# Mutating a minibinder against a DUF4440 protein

The target is a DUF4440 domain-containing protein from Actinomycetes.

Target sequence: MLWGAVGASSSVRASHDDQWWPHPSRQGERRVTDRPDTQECQSDEDDVRLVEEIFADLESAFAEHDAAKFDERFTADVVFTAVNGARFFGWEKIHAYHSERLTGHAGGINTWYEIERITFPAPDVAVVFFRQPIVVSEHKRANVGTWVLVKRDGQWWISAGQNTGVAVAE

Starting binder: SIADTIDRAIDYVARAPDAGSPDSKEIITLARRLKDGDIGNPEKTRLIILLGKFKEVNDVDIPEINQVADYALQRVPVL

Computed backbone of the complex, before any changes:
């Protein structure tokens, strides 16, 4: 247990029979002294463009109220967490949710994606950070999102995502 | 409180020159449902649109009406 190194560790064998003495070689190993970057692979202009196209297609699908188009690039085992904390495990669950929302409830809502950053922790893994403005009449709010995409056979897929509502301070 | 703000917005709508219009009646109905927590997402969006139209038709900028619209918008989940 990491916090047990400072003393009153919770252990079923907390009696003093077993004296715990830190080994000299172990003390330096537990401290972080050099934080790496994400080790981003050199961004490939094609991969950045392909990921951006997925988000452009999401915008078009929303504007068209087309849940099949919206969900086309979600993986079979996607896990998605909506701003209200509802969590959807698998494509069928998220597709049912999106079908209800887009077919009957999207009218009058204008929304789009503003990609703030794409990182590539591995050549076949992208993490997309975006702001998503939401406008109804002259009233505005936003979500922000962090989504994980994976590349399979030259195609990027949305594998996980979470949106968070941005509080409006007025 | 938001409930007080909604009540004041309703009062403004009920006293405006277009009071009694179909849109004004719908605003009051939807705003009461918003206050009571008995309002669906399409109705929240509809209310926001109607409040915008109310401000345009009556040429007003009333803080309570803006606050009600913002409150409703924060409660419309968007995917």

All structures and outcomes here are computed predictions, and none has been checked by experiment.

## Round 1

Binder Lys55 forms a salt bridge with target Glu138 and hydrogen-bonds to His139, while binder Leu73 rests against target Val136 and His139 through Arg141. Is predicted binding better after Lys55→Asp and Leu73→Asp, or not?

Prediction: Not. It is far worse, and no reliable binding arrangement emerges. Repulsion from Glu138 and lost hydrophobic packing are both plausible causes.

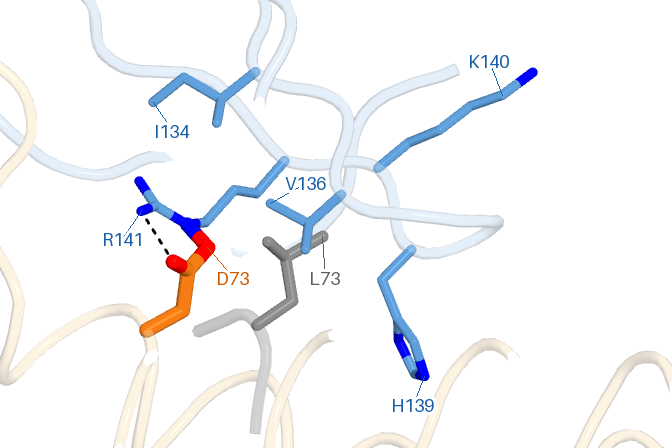
Leu73→Asp, with the old side chain gray, the new one orange, and target residues including Val136 and His139 blue. The close-ups each come from a single predicted structure, whose polar contacts are dashed; the discussion ignores those that don't recur across predictions.

## Round 2

The binder's terminal Leu79 sits against target Phe62, Phe70, His98 and Arg101. Before Leu79→Glu goes on an order sheet, is it expected to hurt binding?

Prediction: No, it helps, and joins the running best. Glu79 lies against target Phe80, Ala82 and Val83, hydrogen-bonding to Asn163 and the Val83 backbone, while its own backbone bonds to His98 and Arg101. Binder Pro77 and Val78 gain contacts too. This polar network probably anchors the tail better.

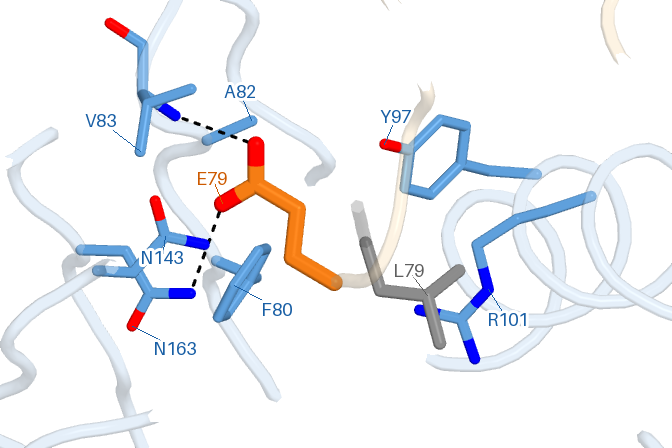
Leu79→Glu beside target Phe80, Val83 and Asn163.

## Round 3

Binder Glu79 hydrogen-bonds through its side chain to target Val83 and Asn163. True or false: relative to the running best, Glu79→Phe would favor modelled binding.

Prediction: False; it would strongly disfavor it. Phe79 settles among target Phe62, Phe70, Tyr97 and His98, much where leucine was. Aromatic packing apparently cannot replace glutamate's hydrogen bonds.

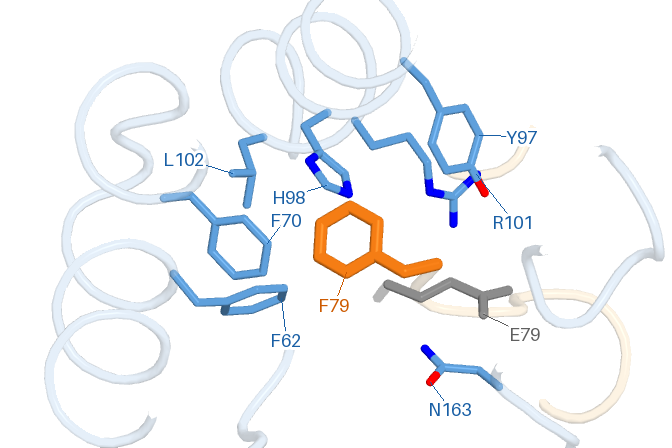
Glu79→Phe among target Phe62, Phe70 and Tyr97.

## Round 4

Binder Gln74 grazes target Arg141 and Val168; binder Val76 touches target Ile109 and bonds through its backbone to Arg141. Is predicted binding better after Gln74→Arg and Val76→Ile?

Prediction: No, it is worse. Arg74 stays peripheral, Ile76 loses Ile109, and the binder's tail loses hydrogen bonds to target Gln132 and Val83. The tail seems disturbed, but this round cannot say by which mutation.

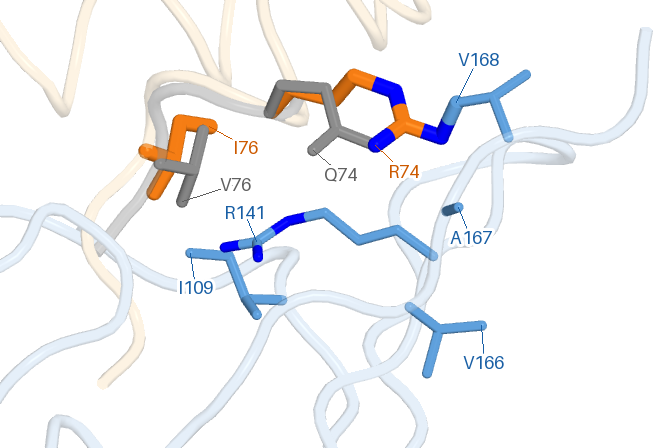
Gln74→Arg and Val76→Ile near target Ile109, Arg141 and Val168.

## Round 5

Binder Pro77 leans on target Arg101. Before ordering Pro77→Gln, should we expect it to hurt binding?

Prediction: Yes, binding suffers, although Gln77 keeps that contact, touches target Asn84 and hydrogen-bonds to Tyr97. The contacts do not explain the loss; proline's rigidity may hold the tail in shape.

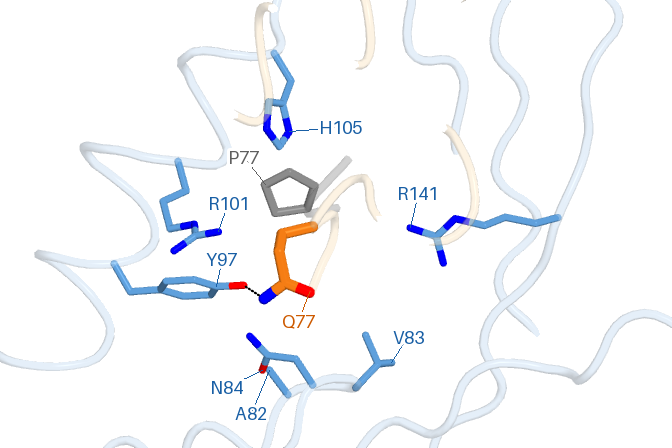
Pro77→Gln near target Asn84, Tyr97 and Arg101.

## Round 6

Binder Glu79 nestles against target Phe80, Ala82 and Val83. True or false: Glu79→Gly would improve computed binding.

Prediction: False; it would weaken it greatly. Gly79 makes only a backbone hydrogen bond to target Asn163. Losing the side chain probably leaves the tail poorly anchored and more flexible.

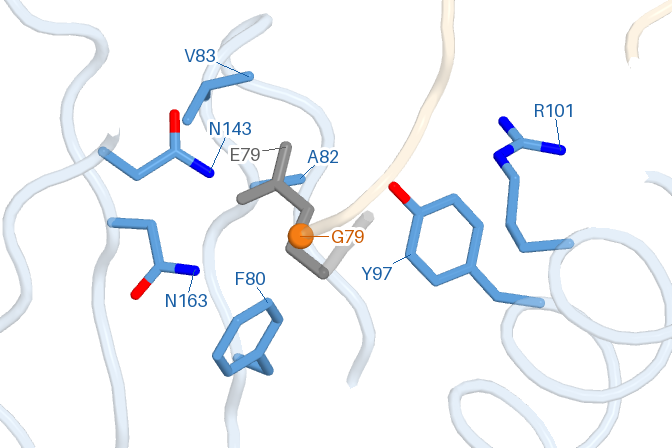
Glu79→Gly beside target Phe80, Val83 and Asn163.

## Round 7

Binder Leu73 covers target Val136 and His139, and binder Glu79 bonds to target Val83 and Asn163. Is predicted binding better after Leu73→Phe and Glu79→Gly, or not?

Prediction: Not. It is far worse, with no dependable placement of the binder. Gly79 alone was damaging but still docked, so the bulky ring at 73 may add a poor fit.

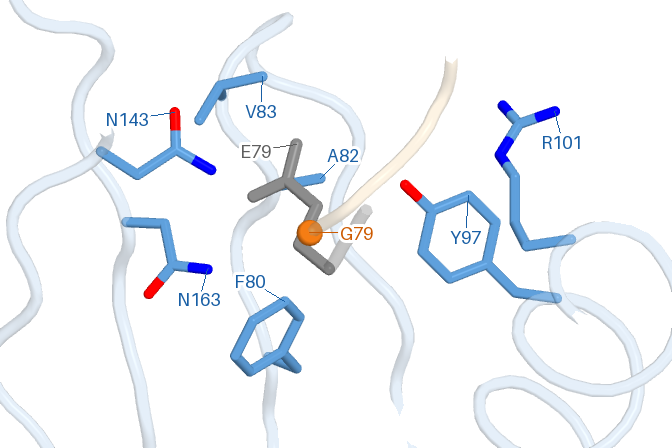
Glu79→Gly, one of the paired mutations, near target Ala82, Val83 and Asn163.

## Round 8

Binder Val76 contacts target Ile109 and Arg141. Before Val76→Ile is ordered alone, is it predicted to hurt binding?

Prediction: No, it helps, and is carried forward. Ile76 keeps its backbone bond to Arg141 but loses Ile109. Binder Val78 gains a backbone bond to target Asn143, while binder Glu79 loses one to target Arg101. The benefit may come from a repositioned tail. This implicates Arg74 in round 4, perhaps through its positive charge near Arg141.

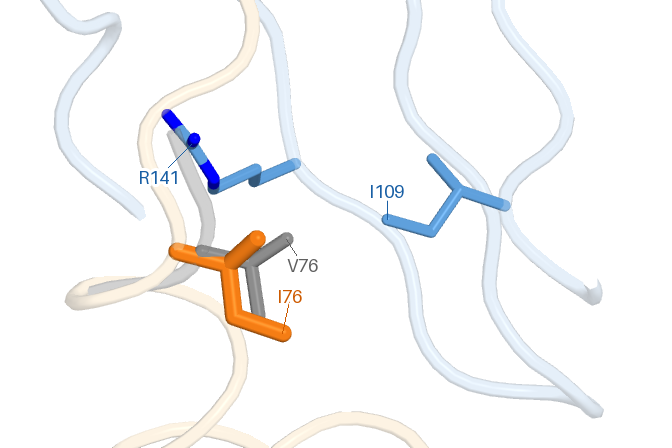
Val76→Ile beside target Ile109 and Arg141.

## Round 9

With Ile76 in place, binder Pro77 still meets target Arg101. True or false: relative to this running best, Pro77→Gln would favor modelled binding.

Prediction: False; it would sharply disfavor it. Gln77 touches target Asn84 and bonds through its backbone to Arg101, but the tail loses hydrogen bonds to target Gln132 and Val83. Proline again seems to organize its neighbors.

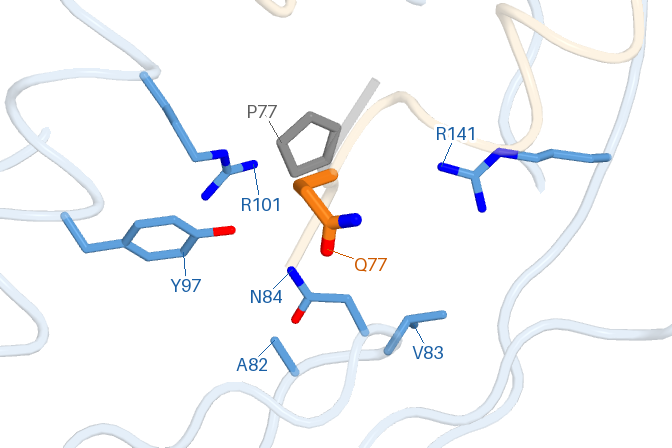
Pro77→Gln near target Val83, Asn84 and Arg101.

## Round 10

Binder Thr29 has no lasting target contact, and binder Gly52 only brushes target Ser137 and Glu138. Is predicted binding better after Thr29→Glu and Gly52→Ser?

Prediction: Better, yes, and both enter the running best. Ser52 hydrogen-bonds to Glu138, while Glu29 makes no steady contact. The new bond is a plausible reason, but neither mutation is tested alone.

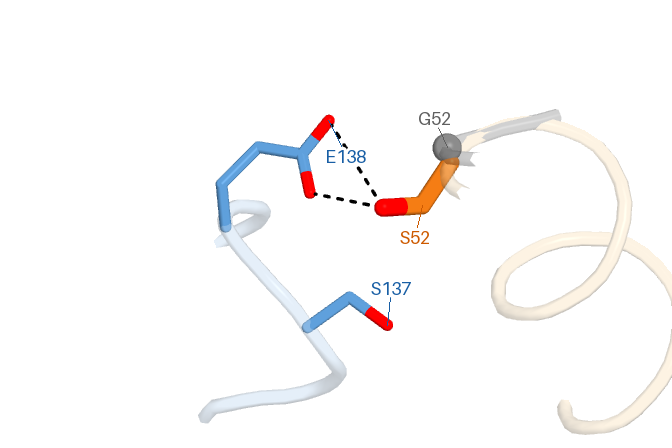
Gly52→Ser beside target Ser137 and Glu138.

## Round 11

Binder Lys55 pairs with target Glu138 and hydrogen-bonds to His139. Before ordering Lys55→Tyr, should we expect weaker binding?

Prediction: Yes, much weaker. Tyr55 merely skims Glu138, and both interactions disappear. The acidic target residue probably needs a positive partner.

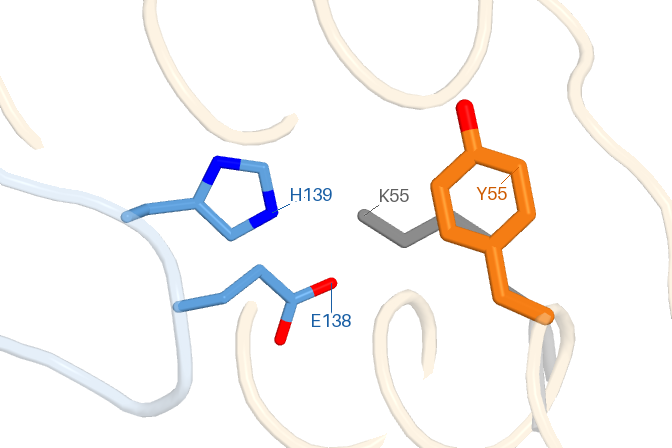
Lys55→Tyr beside target Glu138 and His139.

## Round 12

Binder Glu79 bonds to target Val83, His98 and Asn163. True or false: Glu79→Gln would favor computed binding.

Prediction: False; it would disfavor it. Gln79 shifts toward target Phe70 and Trp147, hydrogen-bonding to Tyr113 and Gln132, and binder Val78 loses its backbone bonds. Although similar in size, the neutral amide appears to prefer different partners.

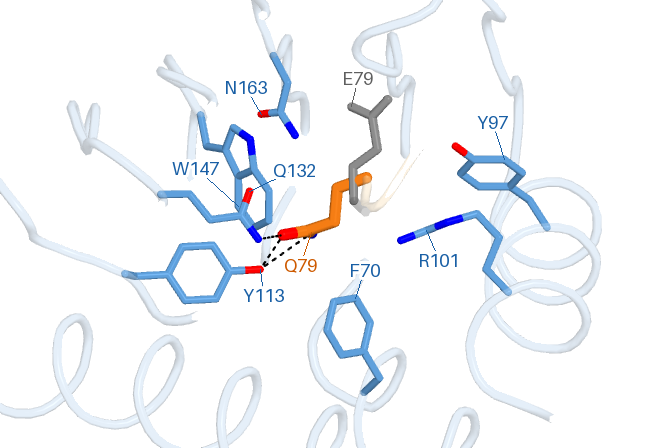
Glu79→Gln among target Tyr113, Gln132 and Trp147.

## Round 13

Binder Ser52 bonds to target Glu138, and binder Val78 fits against target Phe62, Thr111 and Ile134. Is predicted binding better after Ser52→Asp and Val78→Ala, or not?

Prediction: Not. It is far worse. Asp52 hydrogen-bonds to target Ser137, His139 and the Glu138 backbone, but brings negative charge close to Glu138. Ala78 loses Phe62 and Thr111. Repulsion, reduced packing or both could be responsible.

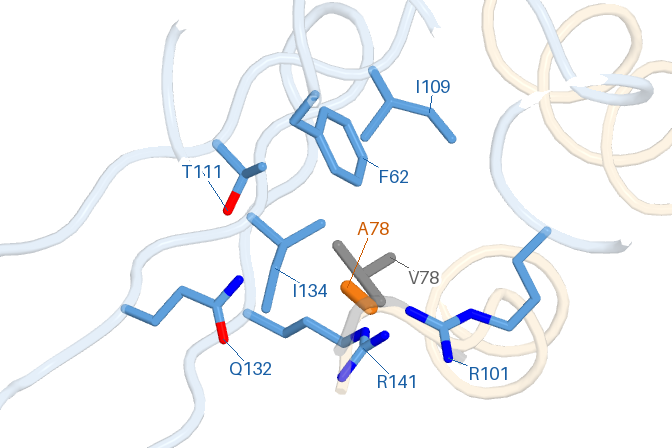
Val78→Ala near target Phe62, Thr111 and Ile134.

## Round 14

Binder Ser52 engages target Glu138, while binder Leu73 lies across target Val136 and His139 through Arg141. Before Ser52→His and Leu73→Gln are ordered, are they predicted to hurt binding?

Prediction: Yes, severely; no convincing complex forms. Histidine may crowd the interface, or polar glutamine may substitute poorly for leucine.

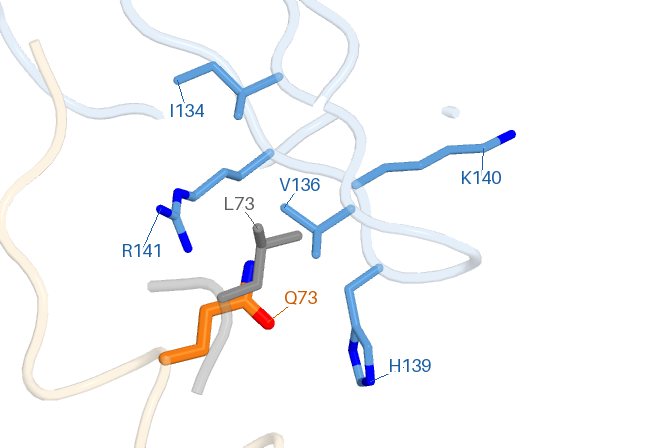
Leu73→Gln near target Val136, His139 and Arg141.

## Round 15

Binder Ile48 presses against target Val136 and His139. True or false: Ile48→Phe would favor modelled binding.

Prediction: False; it would heavily disfavor it, leaving the binder's position uncertain. The space probably cannot accommodate a large, rigid ring.

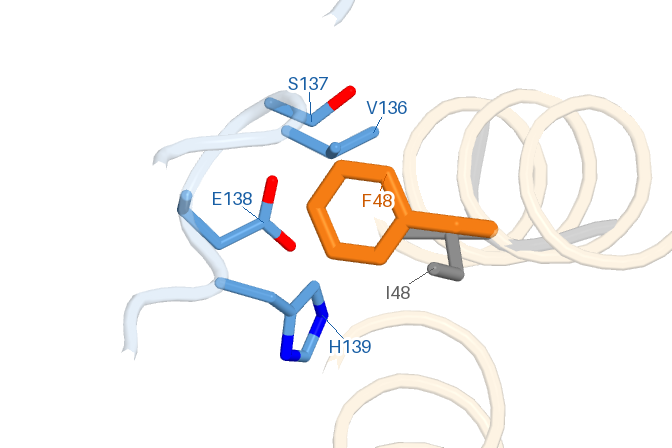
Ile48→Phe, overlaid on the earlier design's pose, near target Val136 and His139.

## Round 16

Binder Glu79 reaches target Val83 and Asn163 with its side chain. Is predicted binding better after Glu79→Val?

Prediction: No, it is worse. Val79 contacts target Phe62, Phe70, His98 and Arg101, as leucine did, and binder Val78 loses its bonds to target Gln132 and Asn143. Another hydrophobic side chain seems unable to sustain the polar network.

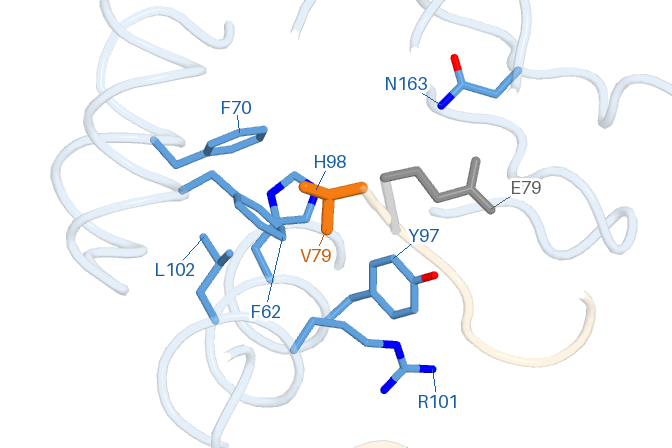
Glu79→Val among target Phe62, Phe70 and His98.

## Round 17

Binder Pro42 touches target Gly104. Before Pro42→Ser goes on an order sheet, is it expected to hurt binding?

Prediction: No, it is essentially neutral, and the running best stands. Ser42 hydrogen-bonds to the Gly104 backbone, while binder Pro77 loses contact with target Arg101. The changes may offset each other.

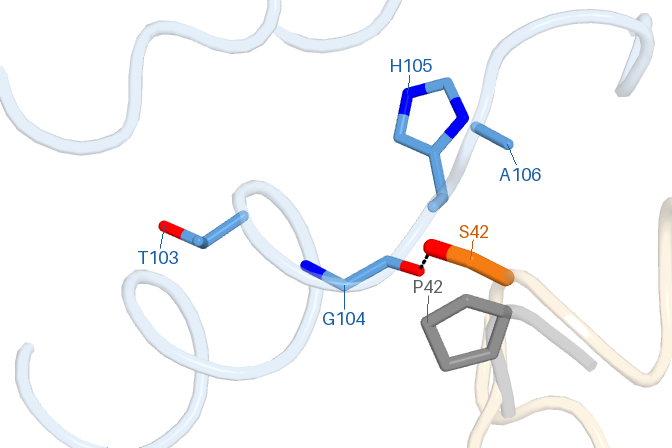
Pro42→Ser beside target Gly104 and His105.

## What the target favors

The overall best design comes from round 10. It carries Thr29→Glu, Gly52→Ser, Val76→Ile and Leu79→Glu, has a confidently modelled interface, and is predicted to bind far better than the start.

Final binder: SIADTIDRAIDYVARAPDAGSPDSKEIIELARRLKDGDIGNPEKTRLIILLSKFKEVNDVDIPEINQVADYALQRIPVE

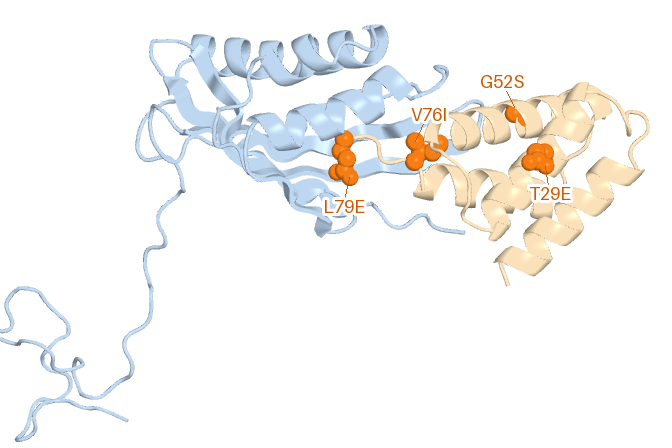
The final complex, with the target pale blue, the binder pale orange and side chains that differ from the start as orange spheres.

The predictions favor a binder that grips two areas. Around target Val136 through Arg141, they favor aliphatic side chains at binder positions 48 and 73 and a positive Lys55 facing target Glu138. A small, neutral Ser52 fits there too, though its benefit is seen only together with Glu29. In the binder's tail, they favor Ile76, a rigid Pro77, a hydrophobic Val78 and especially Glu79, whose hydrogen bonds to target Val83 and Asn163 appear to outweigh hydrophobic packing.

They disfavor aromatic replacements at binder positions 48 and 55, arginine at 74 alongside Ile76, glutamine at 77, and every tested alternative to glutamate at 79. Replacing Leu73 or shrinking Val78 also looks risky, although that evidence comes only from paired mutations.